The target was the CdiI immunity protein domain-containing protein from Burkholderiales.

Target sequence: MPTIISKGQQQFPDLAAFIGGWFHQDFDIHGNSLEEVVAAFKAESDAALVAPLVDDIDAFLATGDEGMEERFQDIFRPDIIPTSFRPTTRAFLLAVREALVAGPG

Starting nanobody (VHH), numbered sequentially along the chain: QWQLVESGGGLVQAGGSLRLSCTASGFDSIPNYAGWYRQTAGNEREWVAFISPSGRTTYADSVKGRFTISRDNAKNTVYLQMNSLKPEDTAVYYCATFEVKNFEIKWYWGQGTPVTVSS

A model of the two together, with the target as the first chain:
Amino acid sequence: MPTIISKGQQQFPDLAAFIGGWFHQDFDIHGNSLEEVVAAFKAESDAALVAPLVDDIDAFLATGDEGMEERFQDIFRPDIIPTSFRPTTRAFLLAVREALVAGPG
Amino acid sequence: QWQLVESGGGLVQAGGSLRLSCTASGFDSIPNYAGWYRQTAGNEREWVAFISPSGRTTYADSVKGRFTISRDNAKNTVYLQMNSLKPEDTAVYYCATFEVKNFEIKWYWGQGTPVTVSS
């Protein structure tokens, strides 16, 4: 049977993989902070994956602020919603982006 | 200071094609990110397409399959190839870029190029 590819996997593949793999229910069951999740991603993933992820975050942000919460939910269908970590999806994505581009320390 | 200049707009019959260009000029090189937006009278600007530094493209559902965004970094130019145009595509088209810095987004806009699609 053919595999169904979600909107997120088609439009924002690295962001979809990141949200699905790192903000799923099993990973965050003990209340890890956003920064700790991003740090774990950077420690466990090929460093070359950071730039494409940042690109996907920026591509999603470029679609505009209006309706962003609904758009994020429709596209990525996350197990854990961004507002568990920040007041808005926009603030969540900007915080993730900042943590991704920060230096080793 | 940055200046984005759009060109290529005009009047075209439904089903036709246009190619829009956006050239960055000014102090430094073109920003890494570029997008096309459009606006009809009385409405907010609507995102159309985006191209990343690595060349990944994303499109609004209303134009997917009909519009193609591309970039020529040597010319500091971003293009929007618009095929199978519909009267609903009539708008002023803007190119734009943004920077993300310190948890904020700063936008840079061109002046716009009008596109009219007649039925």
């Amino acid at each position: 049977m053919p595999t169904i590819i979600s909107k997120g996997q088609q439009q924002f593949p690295d962001l979809a993989a990141f949200i699905g793999g790192w903000f799923h229910q099993d990973f965050d069951i003990h209340g890890n902070s956003l920064e700790e999740v991003v740090a774990a991603f950077k420690a466990e993933s090929d460093a070359a994956l950071v730039a494409p992820l940042v690109d996907d975050i920026d591509a999603f942000l470029a679609t505009g602020d209006e309706g962003m919460e609904e758009r994020f939910q429709d596209i990525f269908r996350p197990d854990i919603i961004p507002t568990s970590f920040r007041p808005t999806t926009r603030a969540f994505l900007l915080a993730v982006r900042e943590a991704l581009v920060a230096g080793p320390g | 200071q940055w200046q984005l200049v759009e060109s290529g707009g005009g009047l075209v019959q439904a089903g036709g094609s246009l190619r829009l260009s956006c050239t960055a000029s000014g102090f430094d090189s073109i920003p890494n990110y570029a997008g096309w937006y459009r606006q009809t009278a009385g409405n907010e600007r609507e995102w159309v397409a985006f191209i990343s530094p690595s060349g990944r493209t994303t499109y609004a559902d209303s134009v997917k399959g009909r519009f193609t965004i591309s970039r020529d970094n040597a010319k500091n130019t971003v293009y929007l190839q618009m095929n199978s145009l519909k009267p609903e595509d009539t708008a002023v088209y803007y190119c734009a870029t943004f920077e993300v810095k310190n948890f904020e987004i700063k936008w840079y806009w061109g002046q716009g190029t009008p596109v009219t699609v007649s039925s």

All structures and binding outcomes described here were computed predictions, not measurements.

## Trial 1: S52V

The replacement S52V, in the binder's CDR2 loop, improved predicted binding. Ser52 had rested against Asp55 on a target helix, and valine kept that contact, while binder Phe50 lost its contact with target Asp58. Valine gained no new partner, but its compact, branched side chain may have filled the space beside Asp55 better. This variant became the baseline, the design on which further replacements were made.

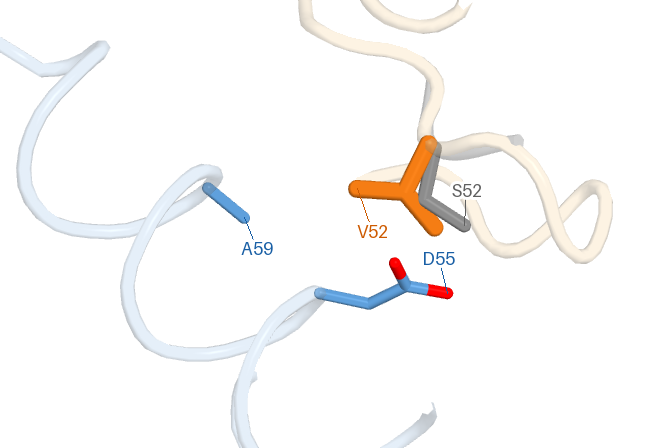
S52V beside target Asp55 and Ala59, with the old side chain in gray, the new one in orange and target residues in blue. Throughout, dashed lines are the polar contacts of just the one model drawn; the discussion ignores those that don't recur across predictions.

## Trial 2: R56N

With R56N in CDR2, predicted binding was essentially unchanged. Arg56 had lain against target Pro13 and formed salt bridges with Asp14 and Asp56, whereas asparagine found no lasting partner. The bridges apparently contributed little overall, as can happen when water competes for charged groups. The baseline kept arginine.

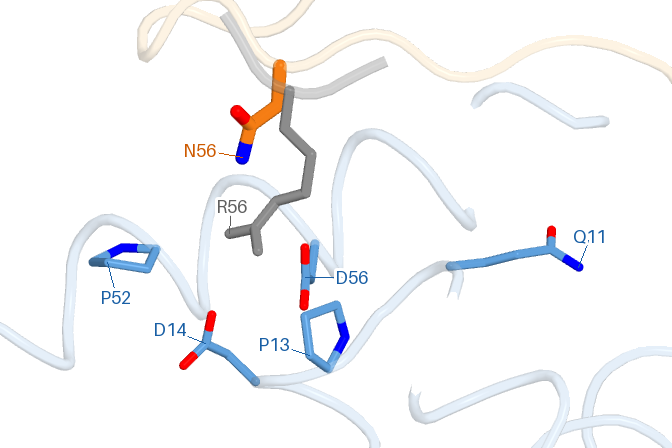
R56N with target Pro13, Asp14 and Asp56.

## Trial 3: I105V

The CDR3 variant I105V was predicted to bind more weakly and was set aside. Ile105 had touched target Leu61, Arg90 and Leu94. Valine, one carbon smaller, still met Arg90 and Leu94 but no longer reached Leu61, which suggested that this largely nonpolar patch needed the longer side chain.

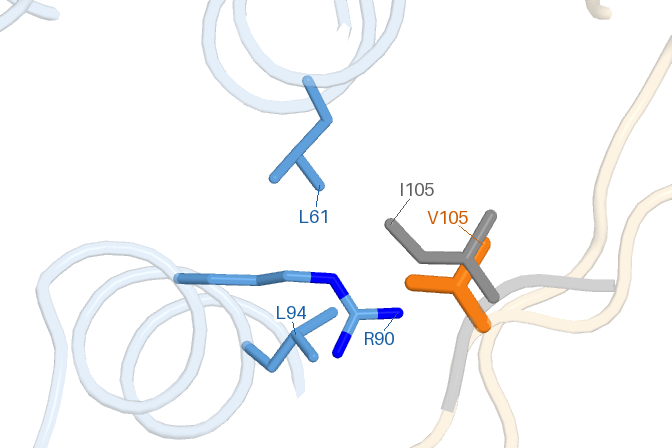
I105V with target Leu61, Arg90 and Leu94.

## Trial 4: S54D, R56T and F98I

Together, S54D, R56T and F98I greatly reduced predicted binding, and the variant could not be placed reliably on the target. In the baseline, Ser54 hydrogen-bonded to target Asp55, Arg56 paired with two target aspartates, and Phe98 in CDR3 lay against target Asp58 and Ala62. Adding a negative charge and removing a positive one plausibly caused repulsion from this acidic surface, although no single replacement could be blamed.

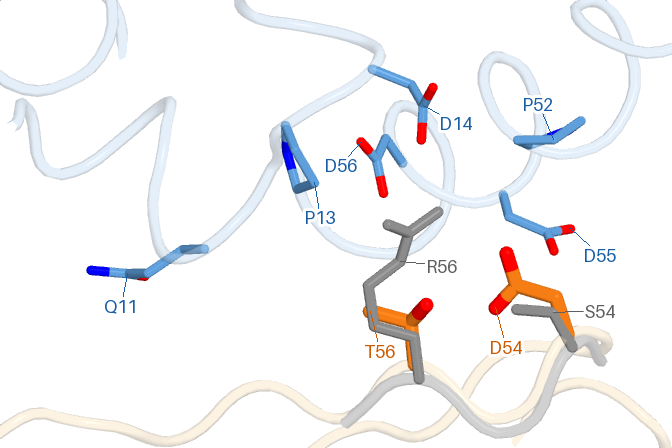
R56T and S54D laid onto the baseline pose, near target Asp14, Asp55 and Asp56.

## Trial 5: P53Y

The modelled interaction got weaker with P53Y in CDR2. Proline and tyrosine each only grazed target Asp55, but the binder shifted as a whole. Its Tyr33 lost both a hydrogen bond and packing with target Asp58 and met Ala62 instead, while its Trp47 left target Thr63. A new hydrogen bond from binder Asn32 to Asp58 evidently did not compensate. Proline, which was retained, may have mattered by shaping the loop.

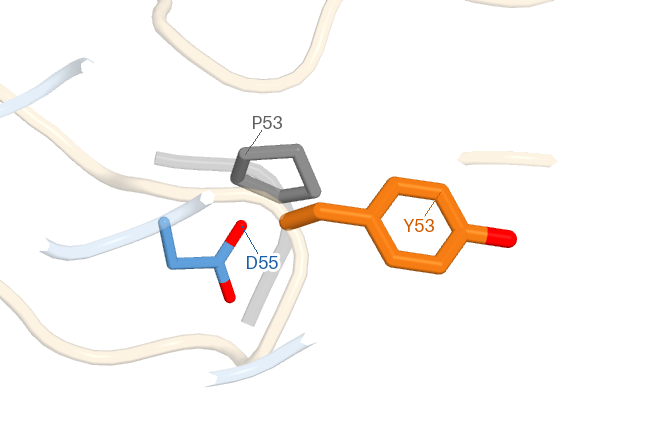
P53Y beside target Asp55.

## Trial 6: Y33S, F50S and S54K

A variant carrying Y33S, F50S and S54K was predicted to bind far worse, and no dependable model of its complex emerged. Tyr33 in CDR1 had hydrogen-bonded to target Asp58 and Arg97, Phe50 had covered target Ala59 and Ala62, and Ser54 had bonded to target Asp55. Trading two aromatic rings for serines probably removed much of the contact surface, but that effect could not be separated from the lysine's.

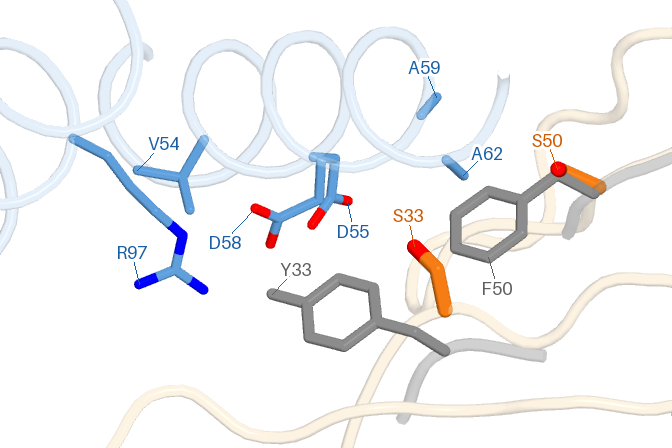
Y33S and F50S superimposed on the baseline pose, with target Asp58, Ala59, Ala62 and Arg97.

## Trial 7: V52N, P53Y and Y59Q

The CDR2 replacements V52N, P53Y and Y59Q were predicted to destabilize the complex. Asn52 kept valine's contact with target Asp55 and added a hydrogen bond to it. However, Tyr53 and Gln59 lost their predecessors' faint contacts with target Asp55 and Gln11, respectively, and binder Tyr33 lost its hydrogen bond to target Asp58, as it had with P53Y alone. A bond gained locally thus did not ensure a better interface, and the baseline stood.

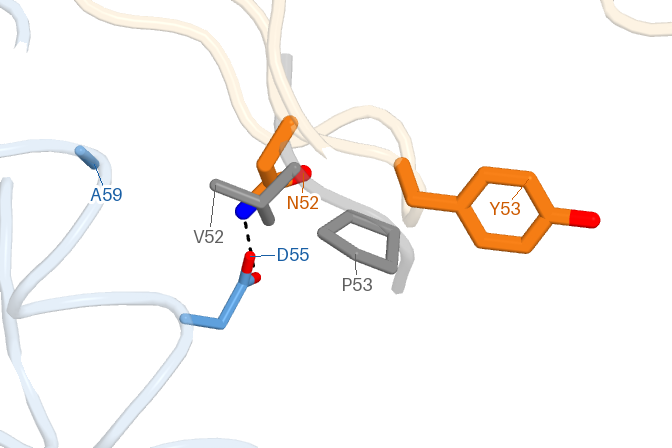
V52N and P53Y near target Asp55 and Ala59.

## Trial 8: Y33H, V100A and I105R

Predicted binding was sharply reduced by Y33H, V100A and I105R, and the binder's position became uncertain. The set altered the tyrosine that bonded to target Asp58 and Arg97, along with two CDR3 residues that lay against target Leu94. Alanine offered less nonpolar surface, and arginine brought a charge to a site flanked by leucines. Any of the three changes could have contributed, and none was kept.

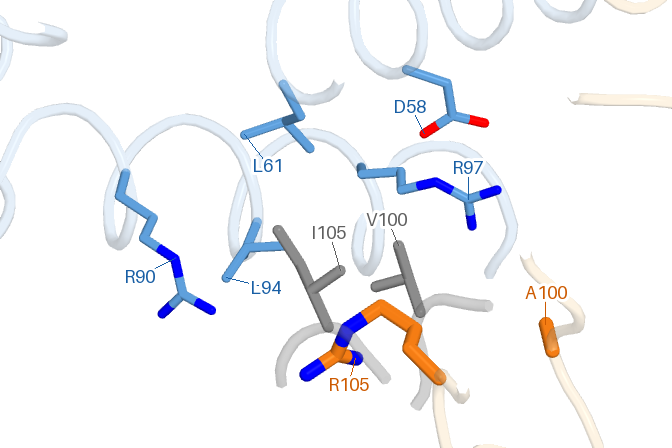
I105R and V100A laid onto the baseline pose, with target Leu61, Arg90, Leu94 and Arg97.

## Trial 9: F50L

F50L left the modelled interaction about as strong as before. Leucine covered target Ala59 and Ala62 just as phenylalanine had, so an aromatic ring seemed unnecessary against these small methyl groups. Elsewhere, binder Asn102 gained a backbone hydrogen bond to target Glu98, while binder Val100 and Ile105 lost contact with target Leu94. Phe50 stayed in the baseline.

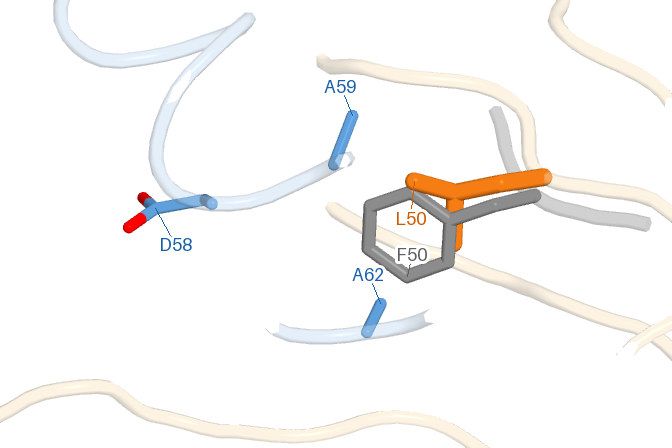
F50L with target Asp58, Ala59 and Ala62.

## Trial 10: E104L

With E104L in CDR3, the nanobody was predicted to bind worse. Glu104 had only brushed target Arg90 and Leu94, and leucine made no persistent contact. So small a difference in contacts did not explain the result. Glutamate was retained.

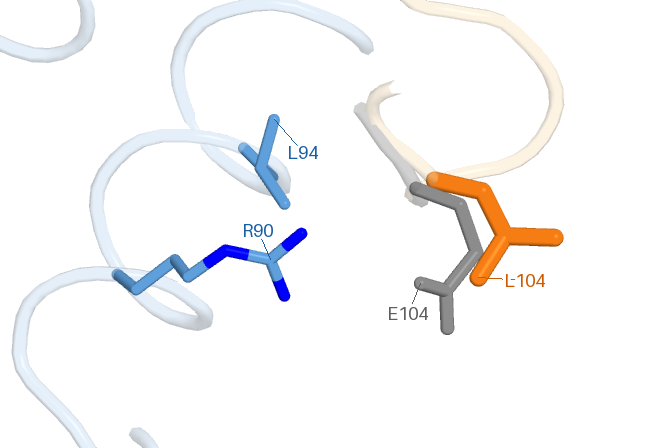
E104L near target Arg90 and Leu94.

## Trial 11: S54Y, T58N and E104S

Combining S54Y, T58N and E104S weakened the modelled interaction. Tyr54 met target Ala51 in place of serine's hydrogen bond to Asp55. Binder Asn58 bonded to the backbone of target Gln9, where threonine had made only light contacts nearby, and Ser104 scarcely reached target Leu94.

The binder also shifted. Its Asn32 gained a bond to target Asp58, while its Tyr33 lost one and settled against target Ala59 and Ala62. In the framework, Tyr37 lost its bond to the Ala62 backbone and Trp47 parted from target Thr63. As with P53Y, the new contacts seemed a poor exchange for the original seating.

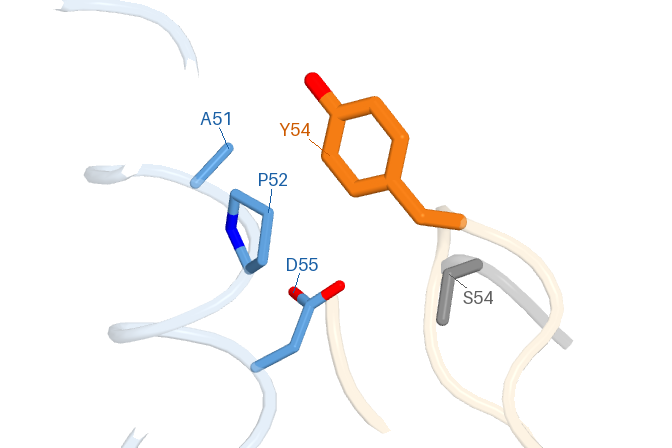
S54Y with target Ala51, Pro52 and Asp55.

## Trial 12: V100Q

V100Q alone was predicted to destabilize the complex severely, leaving no trustworthy binding orientation. Val100 had nestled against target Leu94 and Arg97. Glutamine is longer and ends in a polar amide, which is costly to bury without hydrogen-bond partners, so the site probably called for a nonpolar side chain. The baseline kept valine.

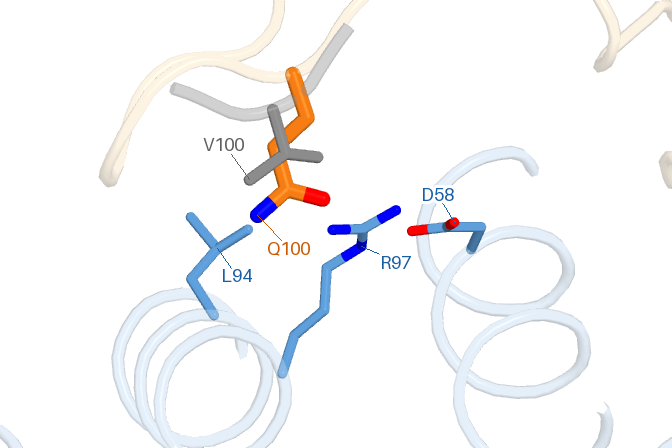
V100Q with target Asp58, Leu94 and Arg97.

## Trial 13: V52N

Tried by itself, V52N reduced predicted binding. Asparagine made only glancing contact with target Asp55, without the hydrogen bond seen in trial 7. Binder Phe50 regained its contact with target Asp58, but this apparently did not make up for valine's closer fit, and Val52 remained.

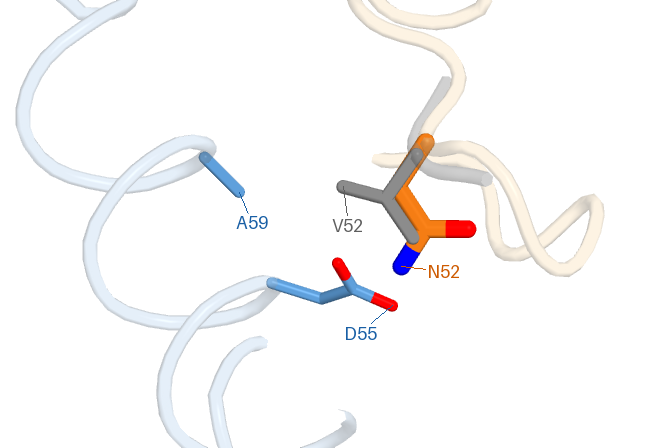
V52N beside target Asp55 and Ala59.

## Trial 14: F50K, V52Y and P53K

The modelled interaction became far weaker with F50K, V52Y and P53K, and the new contacts could not be assigned reliably. One lysine replaced the ring over target Ala59 and Ala62, another replaced the loop's proline, and a bulky tyrosine replaced the valine against target Asp55. Any attraction to the acidic target was presumably outweighed by burial of charge, crowding or a change in loop shape.

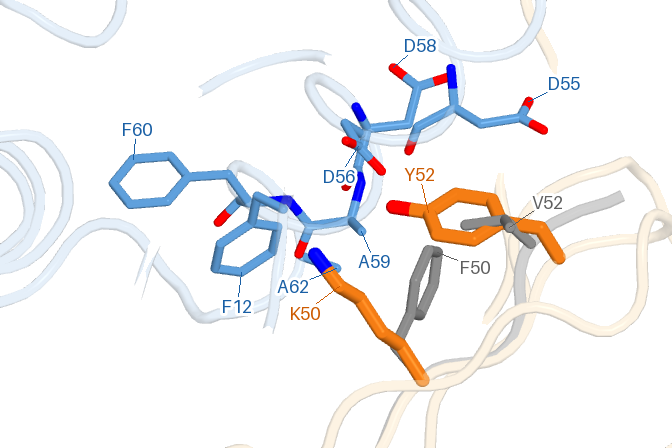
F50K and V52Y superimposed on the baseline pose, with target Asp55, Asp58, Ala59 and Ala62.

## Trial 15: F50R, S54K and F98I

The variant with F50R, S54K and F98I was predicted to bind much more weakly and had no well-defined place on the target. It lacked both phenylalanines that had met target Ala62, as well as the serine that had bonded to target Asp55. A charge at binder position 50 may again have suited the alanine surface poorly, though neither trial isolated that change.

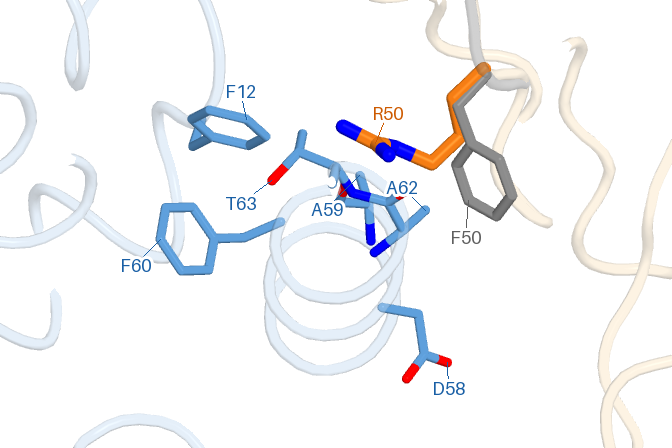
F50R laid onto the baseline pose, near target Asp58, Ala59, Ala62 and Thr63.

## Trial 16: R56K

With R56K, the nanobody was predicted to bind more tightly. Lysine kept the salt bridge to target Asp56, gave up arginine's contacts with Pro13 and Asp14, and formed a hydrogen bond to the backbone of target Gln11. A salt bridge between binder Asp61 and target Lys7 also disappeared. Since asparagine had matched arginine without any salt bridge, the gain may have come from lysine's ability to reach the loop backbone and Asp56 at once. R56K joined S52V in the baseline.

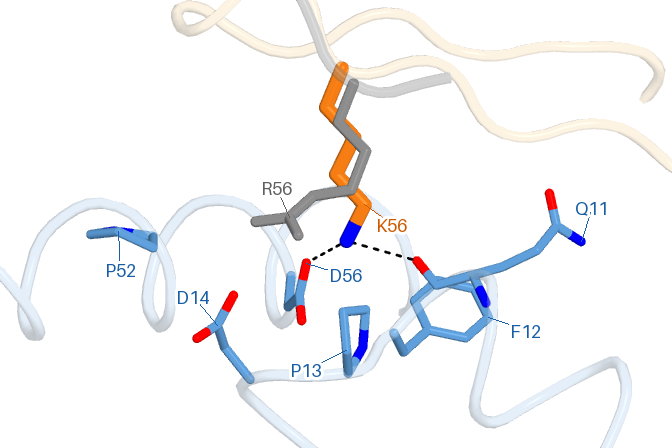
R56K with target Gln11, Pro13, Asp14 and Asp56.

## Trial 17: V52H

V52H greatly reduced predicted binding relative to the new baseline. Histidine still lay against target Asp55, and binder Phe50 regained contact with target Asp58, but binder Lys56 and Thr58 lost their hydrogen bond and packing, respectively, with target Gln11. The larger ring may have pushed CDR2 away from that target loop. Valine was kept.

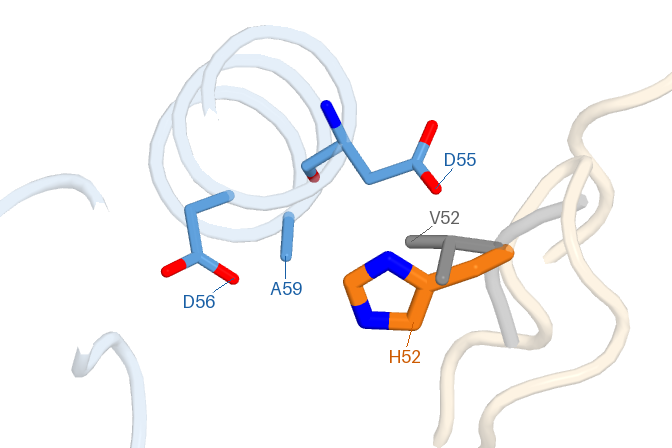
V52H beside target Asp55, Asp56 and Ala59.

## Trial 18: F98L, V100I and F103L

The CDR3 replacements F98L, V100I and F103L were together predicted to stabilize the complex. Leu98 kept contact with target Ala62 but released Asp58. Ile100 picked up Asp58, held on to target Arg97 and left Leu94. Leu103 in turn met Leu94 instead of Ala95, while staying against target Glu98. The three side chains remained nonpolar and seemed to share out much the same surface more favorably, although none could be credited alone. All were carried forward.

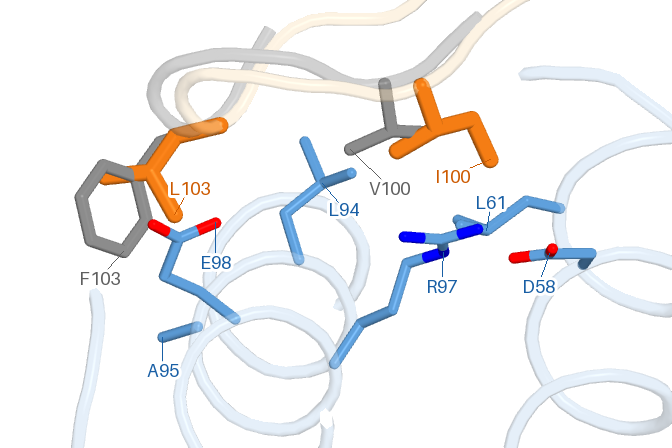
V100I and F103L with target Asp58, Leu94, Ala95, Arg97 and Glu98.

## The resulting design and the target's preferences

The best design carried S52V, R56K, F98L, V100I and F103L. It was predicted to bind far better than the starting nanobody, and its interface was modelled with confidence.

Final sequence: QWQLVESGGGLVQAGGSLRLSCTASGFDSIPNYAGWYRQTAGNEREWVAFIVPSGKTTYADSVKGRFTISRDNAKNTVYLQMNSLKPEDTAVYYCATLEIKNLEIKWYWGQGTPVTVSS

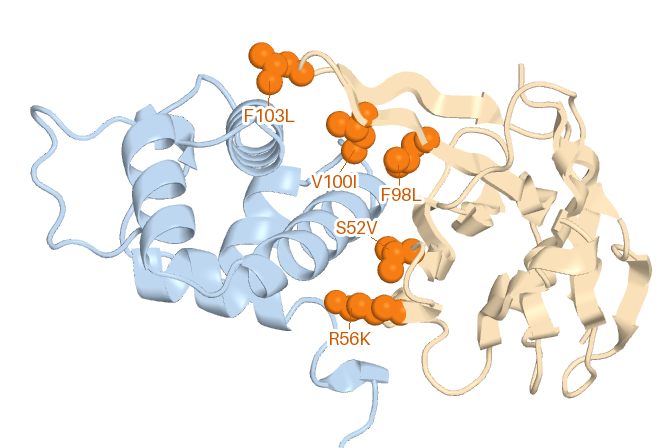
The whole final complex, with the target in pale blue, the binder in pale orange and the side chains that differ from the start as orange spheres.

Along the target helix running from Asp55 to Thr63, the predictions favored a mixture of hydrogen bonds and nonpolar packing. Binder Tyr33 bonded to target Asp55 and Asp58, and framework Tyr37 bonded to the backbone of target Ala62. Binder Trp47 met Thr63, while binder Phe50, Leu98 and Trp107 gathered around Ala62. Either phenylalanine or leucine served at binder position 50, and compact valine did better at 52 than serine, asparagine or histidine. At 56, lysine was favored, linking target Asp56 to the Gln11 loop, which binder Thr58 and Tyr59 also contacted.

Against the target's helical stretch from Arg90 to Glu98, the predictions favored branched, nonpolar CDR3 side chains: isoleucine at 100, leucine at 103 and, at 105, an isoleucine long enough to reach target Leu61. They disfavored glutamine at 100, valine at 105, tyrosine in place of Pro53 and, for unclear reasons, leucine in place of Glu104. Every combination that put a charge at binder position 50 or 54 was predicted to bind far worse, even when that charge was opposite to the nearby aspartates. On this acidic surface, the predictions appeared to favor close fit over added charge.